Point mutations in a minibinder against a Flavobacteriaceae RimI-like acetylase

The target, a ribosomal protein S18 acetylase RimI-like enzyme, possibly shown as a single domain: MLSENVIVREVRNDEISTLLSLSRSTYITAFAHLNKASDMELYLEQAFTLRKTKEEYKNPESFFFFAEYKGKLVGYLKLNLGKAQTETPFKNALEIQRIYVVEGFQGLKIGEHLLHFTTQFAISKKVDVIWLGVWEKNERAIAFYERHGYHIFSNHEFWLGTDLQFDYLMQFKLPEA

The starting 63-residue minibinder: GPGSMNIEDDIRHLFVVLRYLKENPSEEAERKIRMVEARIRRLIRRYLAEGNNDPEFLSEIGL

Backbone model:
């Protein structure tokens, strides 16, 4: 059951610094306790900078959204179409590159709100498939996606700093119209 | 999990990782240098095979 008190909306151009701060903090919360500090630092210094965030925001095929609860930012999405996708496993697809919930707001089903929004966004863009990569050791996230109809279809390697990791690639096929 | 990056950013990241490993020698670092170098070569081959040829990027990575 999704609450009307959680709103998903577009990130505005004047919110790019806020987007950077939120994306860094949610990534750190999610992964810092599971990885070496040096590996985290190497990755964060490249992936979450103001220059990179501005570049990604200005890409017309990348889309950023905030989740808000009672005026507070409680999560965010990065969705990619076309050539903005990190890989092209399907001809007509939407990638969830980033989906994160701010710590302290887990009981409000923010992740479910973001995923529901993603499905509606994908329908509006007339794509056939939604796909994502998820670290194979992130069992909670994998279970979350499986509960919502996503299925593993492939994997790929990813280097987090000096640590070689493997991601599952998961897909959700949209109903035909 | 981590997050995928586009292929150019993946290559850039791996060069940073390679520099870090070379500046922090150990037996583990030596093994990882070979793995990272092999991965960089595979990604560059894929980048070129996909028809990409951004001269600024190629110059940045020494090609």
């Amino acid at each position: 059951m999704l609450s009307e008190n959680v709103i998903v909306r577009e990130v505005r151009n004047d919110e790019i610094s806020t987007l950077l701060s939120l994306s860094r903090s949610t990534y750190i919360t999610a992964f810092a306790h599971l990885n070496k500090a040096s590996d985290m630092e190497l990755y964060l210094e490249q992936a979450f900078t103001l220059r990179k965030t501005k570049e990604e925001y200005k890409n017309p095929e990348s889309f950023f959204f905030f989740a808000e609860y009672k005026g507070k930012l409680v999560g965010y999405l990065k969705l990619n179409l076309g050539k903005a996708q990190t890989e092209t496993p399907f001809k007509n697809a939407l990638e969830i590159q980033r989906i994160y919930v701010v710590e302290g707001f887990q009981g409000l089903k923010i992740g479910e709100h973001l995923l529901h929004f993603t499905t509606q966004f994908a329908i509006s863009k007339k794509v056939d498939v939604i796909w994502l990569g998820v670290w194979e050791k992130n069992e909670r996230a994998i279970a979350f996606y499986e509960r919502h109809g996503y299925h593993i279809f492939s994997n790929h390697e990813f280097w987090l700093g000096t640590d070689l990791q493997f991601d599952y690639l998961m897909q959700f096929k949209l109903p035909e119209a | 999990g981590p997050g995928s990056m586009n292929i150019e950013d993946d290559i850039r990241h791996l060069f940073v990782v390679l520099r870090y490993l070379k500046e922090n020698p150990s037996e583990e670092a030596e093994r990882k240098i070979r793995m990272v170098e092999a991965r960089i070569r595979r990604l560059i081959r894929r980048y070129l095979a996909e028809g990409n040829n951004d001269p600024e990027f190629l110059s940045e990575i020494g090609l």

The site spans helical target residues including L42, Y43, Q46 and K52, a loop at T86, and the strand and loop running from E157 to T162. The binder meets it with an N-terminal loop and two helices. All structures and binding outcomes are computed, and none is measured. Each candidate is one binder mutation compared with the template, the best design so far.

Under Y20L, predicted affinity moves downward. Tyrosine in the first helix rests against target L42 and T162, whereas leucine reaches only T162. Other contacts also shift, including binder V16 leaving target Q46. The shorter side chain probably cannot bridge the two parts of the site.

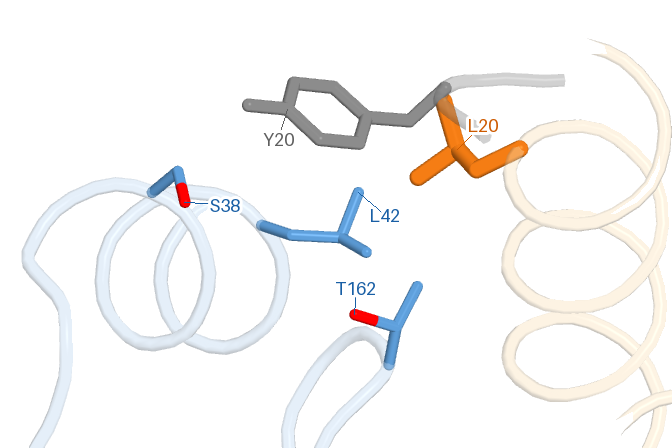
Y20L near target S38, L42 and T162, with the old side chain gray, the new one orange and target residues blue. Throughout, dashed lines are the polar contacts of just the one model drawn; only those that persist from model to model count as bonds in the text.

The takeaway for L21S is that predicted binding deteriorates sharply. Leucine in the first helix lies against target T162, and with serine the complex has no reliable placement. Losing nonpolar cover over the threonine is a plausible cause, though no new contacts can be read.

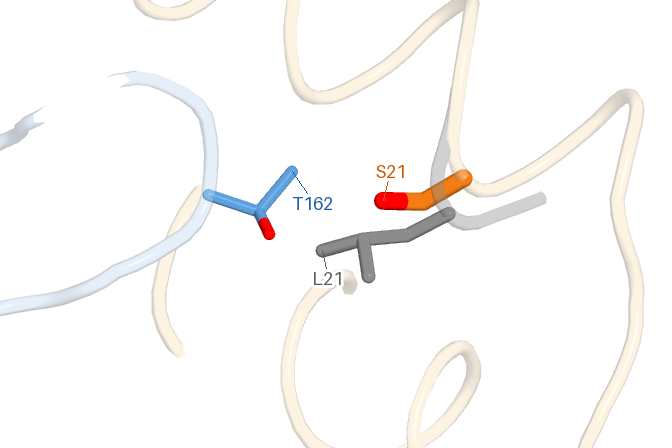
L21S near target T162.

For P2F, the computed effect on binding is neutral. Proline in the N-terminal loop touches target W135 and F158. Phenylalanine keeps these, adds F31, Q165 and D167, and forms a backbone hydrogen bond with G133, yet the broader contact brings no clear gain.

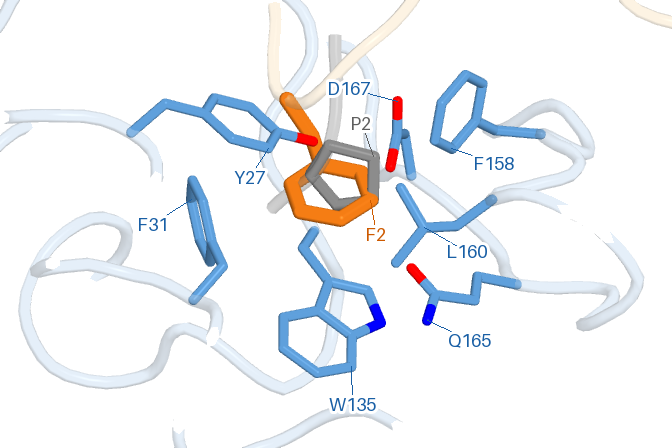
P2F among target F31, W135, F158, Q165 and D167.

Under P2I, predicted affinity barely moves. Isoleucine retains target W135 and exchanges F158 for Y27 and F31. This aromatic patch appears to accept nonpolar side chains of quite different shapes.

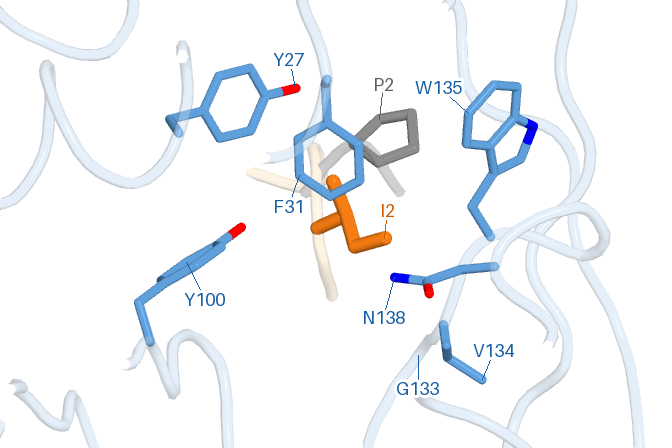
P2I among target Y27, F31 and W135.

With K32S, modelled binding deteriorates greatly. Lysine in the second helix lies along target T162 and hydrogen bonds to its backbone. The serine candidate cannot be positioned with confidence, perhaps because its side chain is too short to secure that loop.

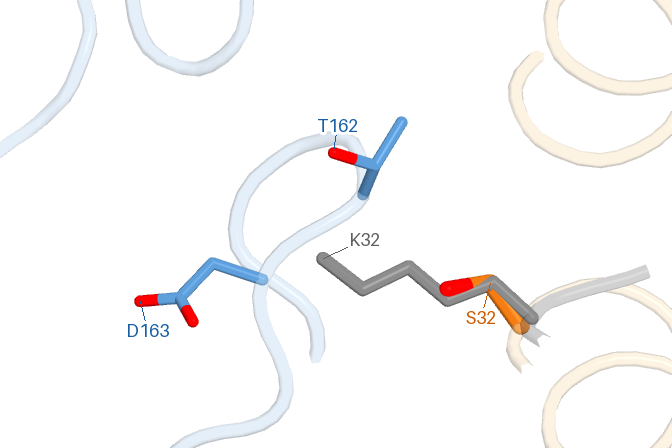
K32S near target T162 and D163.

The effect of Y20F on predicted binding is neutral. Phenylalanine contacts target L42 and T162 just as tyrosine does. Taken with the leucine result, this suggests that the ring matters and the hydroxyl is dispensable.

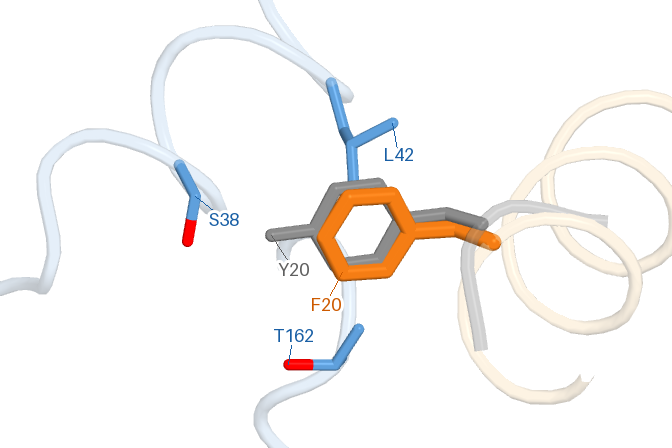
Y20F near target S38, L42 and T162.

Under G3F, computed affinity falls. Glycine in the N-terminal loop makes a backbone hydrogen bond to target Y43. Phenylalanine loses it while touching Y27, Y43, F158 and L160, and binder K32 loses its packing against target T162. The loop may need glycine's small size or flexibility more than added nonpolar contact.

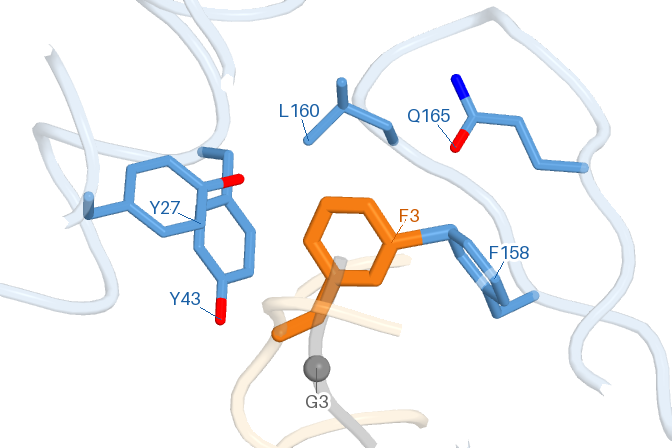
G3F among target Y27, Y43, F158 and L160.

The takeaway for L48F is that predicted binding holds steady. Neither side chain at this second-helix position makes lasting contact with the target.

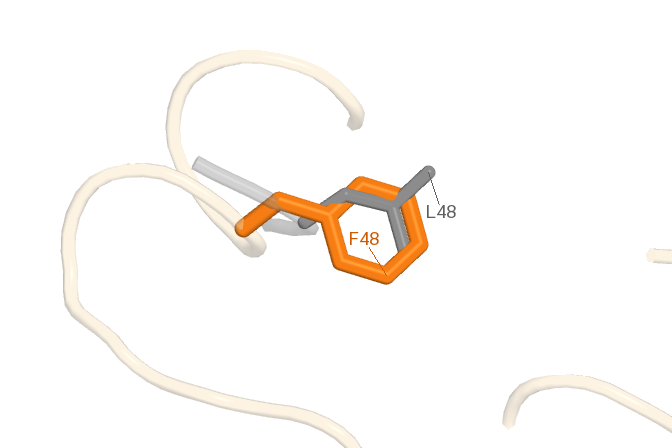
L48F, with no target residue close enough to draw.

For M5I, the modelled effect on binding is neutral. This loop residue trades contact with target Y43 for A47 and a backbone hydrogen bond to Q97. Binder P2 and H13 gain packing, while K32 loses some and R39 loses its salt bridge to target E157. These changes may offset one another.

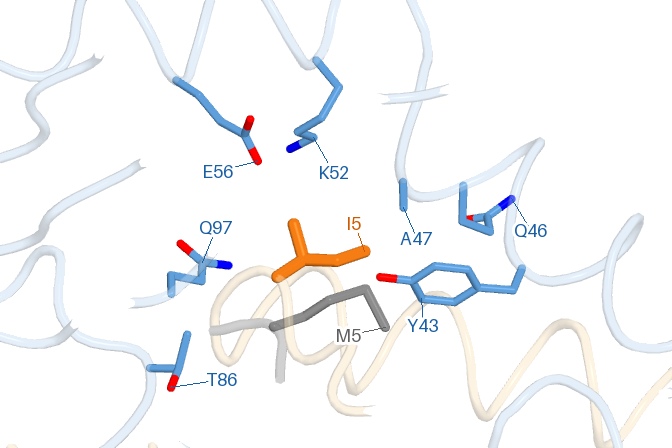
M5I near target Y43, A47 and Q97.

Under N6S, predicted affinity moves upward, and the mutation enters the template. Asparagine in the N-terminal loop only grazes target K52 and T86, and serine grazes T86 alone, so direct contacts do not explain the gain. The loop may settle differently: binder M5 now reaches target F158, and binder H13 reaches target L42. Binder G3 loses its hydrogen bond and K32 its packing, so those losses alone are unlikely to explain the G3F result.

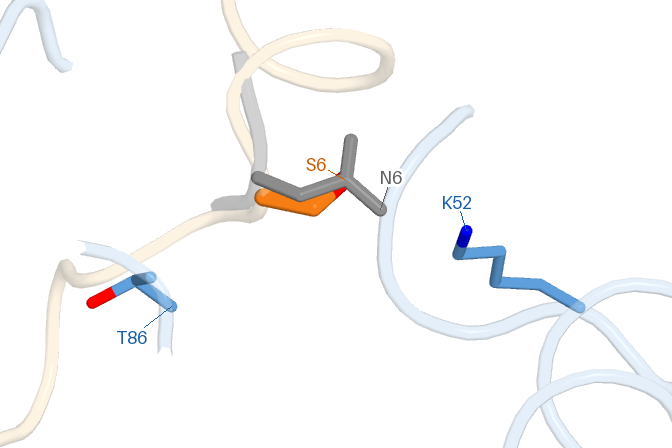
N6S near target K52 and T86.

With H13Y, predicted binding improves, and the template now carries N6S+H13Y. Histidine in the first helix touches target L42, Y43 and Q46 and hydrogen bonds to Q46 and the backbone of W159 and G161. Tyrosine gives up L42 and the Q46 hydrogen bond, keeps the rest and adds packing against W159. The larger ring probably fills the space between target helix and strand better. Binder G3 also regains its bond to target Y43, while binder M5 shifts from target Y43 and F158 to A47.

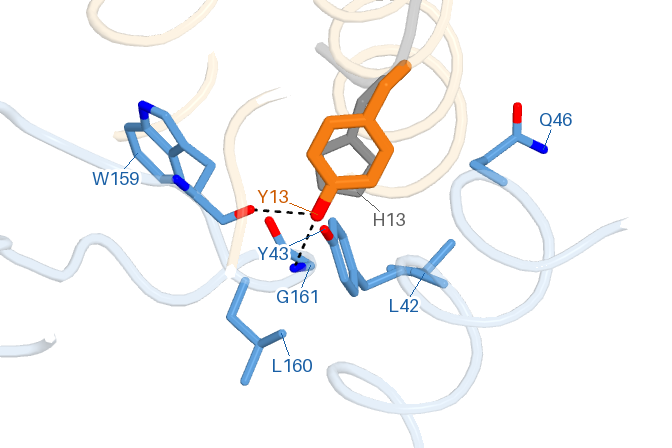
H13Y among target Y43, Q46, W159 and G161.

The computed effect of R46K on binding is neutral. Arginine in the second helix hydrogen bonds to the backbone of target T86, whereas lysine has no persistent partner. That bond seems to contribute little.

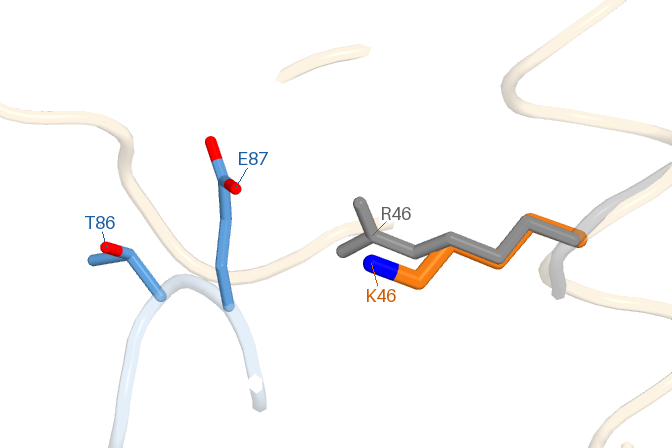
R46K near target T86 and E87.

Under Y20F, now made on the N6S+H13Y template, predicted affinity is essentially unchanged. The ring again spans target L42 and T162 with or without its hydroxyl.

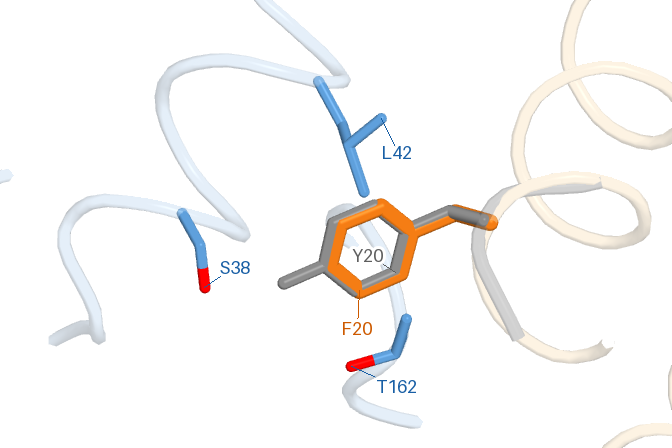
Y20F in the updated template, near target S38, L42 and T162.

The takeaway for R39H is that modelled binding improves, and the mutation joins the template. Arginine in the second helix lies against target E157 and forms a salt bridge with it. Histidine keeps the contact without the salt bridge, and both touches and hydrogen bonds to W159. A compact polar ring beside the tryptophan appears more useful than the ion pair, especially as binder R42 also pairs with target E157.

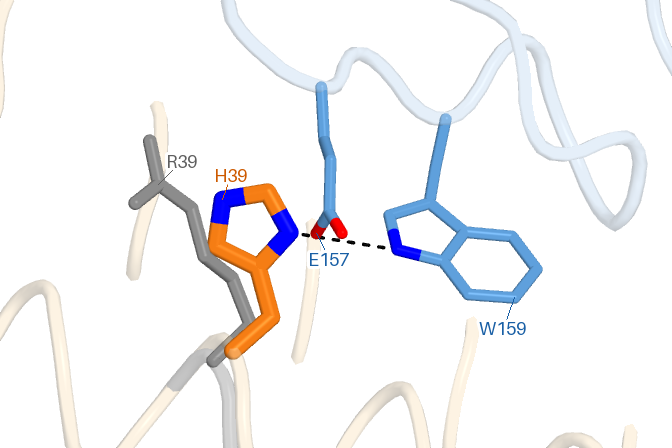
R39H beside target E157 and W159.

For E27A, the predicted effect on binding is neutral. This second-helix position has no regular target partner before or after its charge is removed.

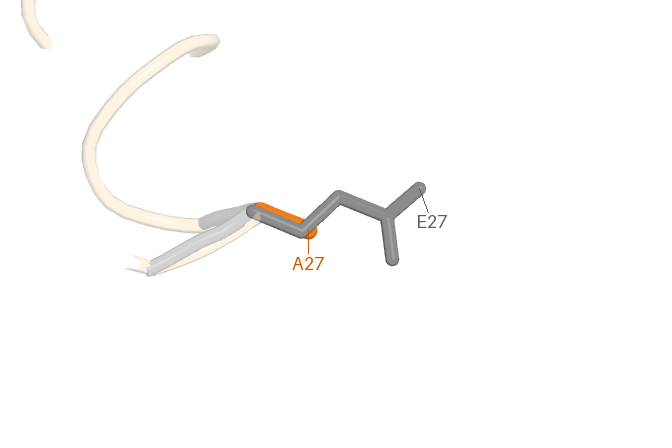
E27A, with no target residue close enough to draw.

Under V36S, computed affinity moves downward. Both side chains touch target W159 from the second helix, and binder H39 even gains a hydrogen bond to target E157. Small, polar serine probably covers the tryptophan's ring less well than valine.

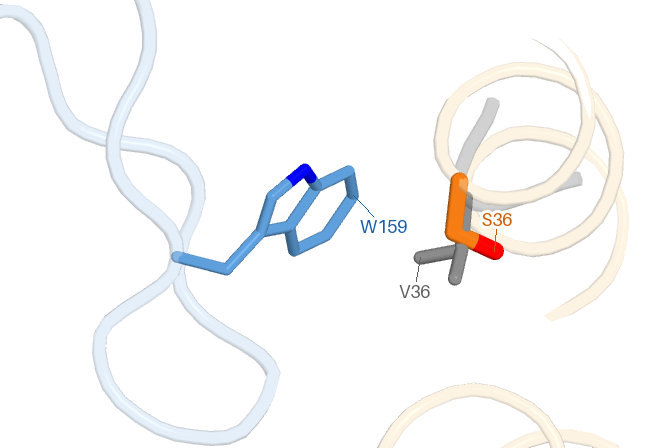
V36S beside target W159.

With R12K, predicted binding holds steady. Neither basic residue at this first-helix position engages the target consistently. The hydrogen bond from binder H39 to target E157 appears again, without evident benefit.

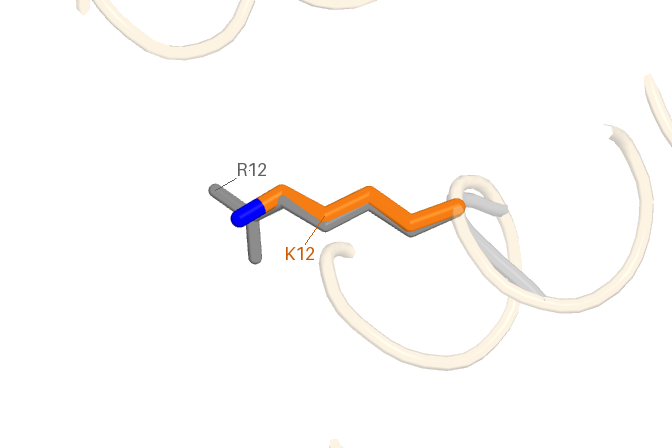
R12K, with no target residue close enough to draw.

The effect of L48F on the N6S+H13Y+R39H template is neutral for predicted binding. As before, neither residue maintains a contact with the target.

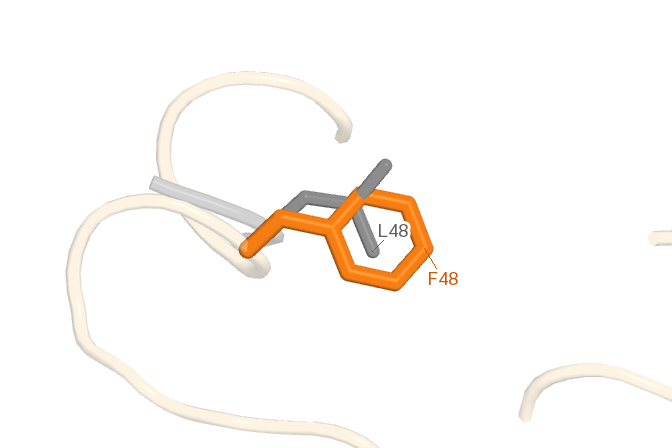
L48F in the updated template, with no target residue close enough to draw.

Under I61L, modelled affinity stays about level. The position lies in the third helix, where neither isomer has a stable target contact.

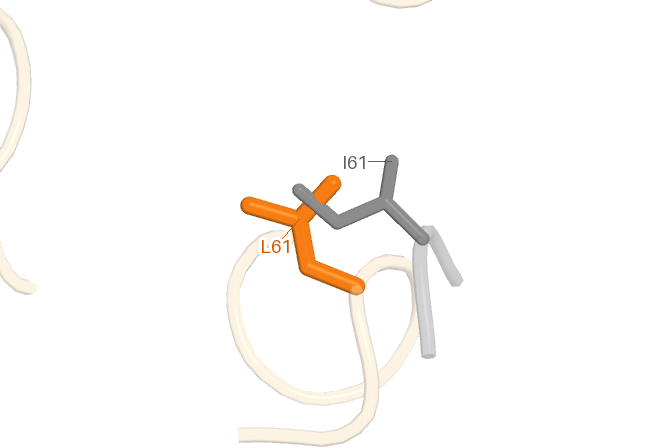
I61L, with no target residue close enough to draw.

The best design overall is N6S+H13Y+R39H, with a confidently modelled interface and far better predicted binding than the start. Its sequence is: GPGSMSIEDDIRYLFVVLRYLKENPSEEAERKIRMVEAHIRRLIRRYLAEGNNDPEFLSEIGL

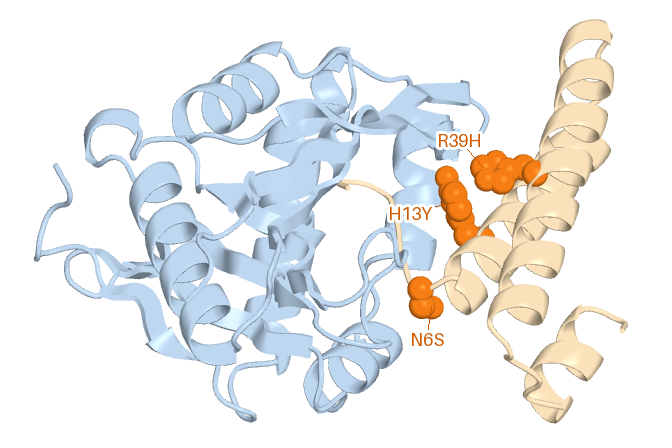
The final complex, with the target pale blue, the binder pale orange and side chains that differ from the start as orange spheres.

The predictions favor a binder that surrounds target W159 and holds the adjoining G161 and T162 loop. Binder L14, M35 and V36 supply nonpolar cover for the tryptophan, while Y13 and H39 add rings that also form hydrogen bonds. Target T162 is best served by a nonpolar leucine at binder position 21 and a long hydrogen-bond donor, lysine, at 32. Position 20 calls for an aromatic ring, tyrosine or phenylalanine, that also reaches target L42. Binder D9 and R42 keep salt bridges to target K52 and E157, although their importance is untested.

In the binder's N-terminal loop, the predictions favor glycine at 3 and serine at 6, and tolerate the nonpolar alternatives tried at 2 and 5. The substitutions at 12, 27, 46, 48 and 61 make little difference. The changes to avoid are serine at 21 or 32 above all, followed by serine at 36, leucine at 20 and phenylalanine at 3.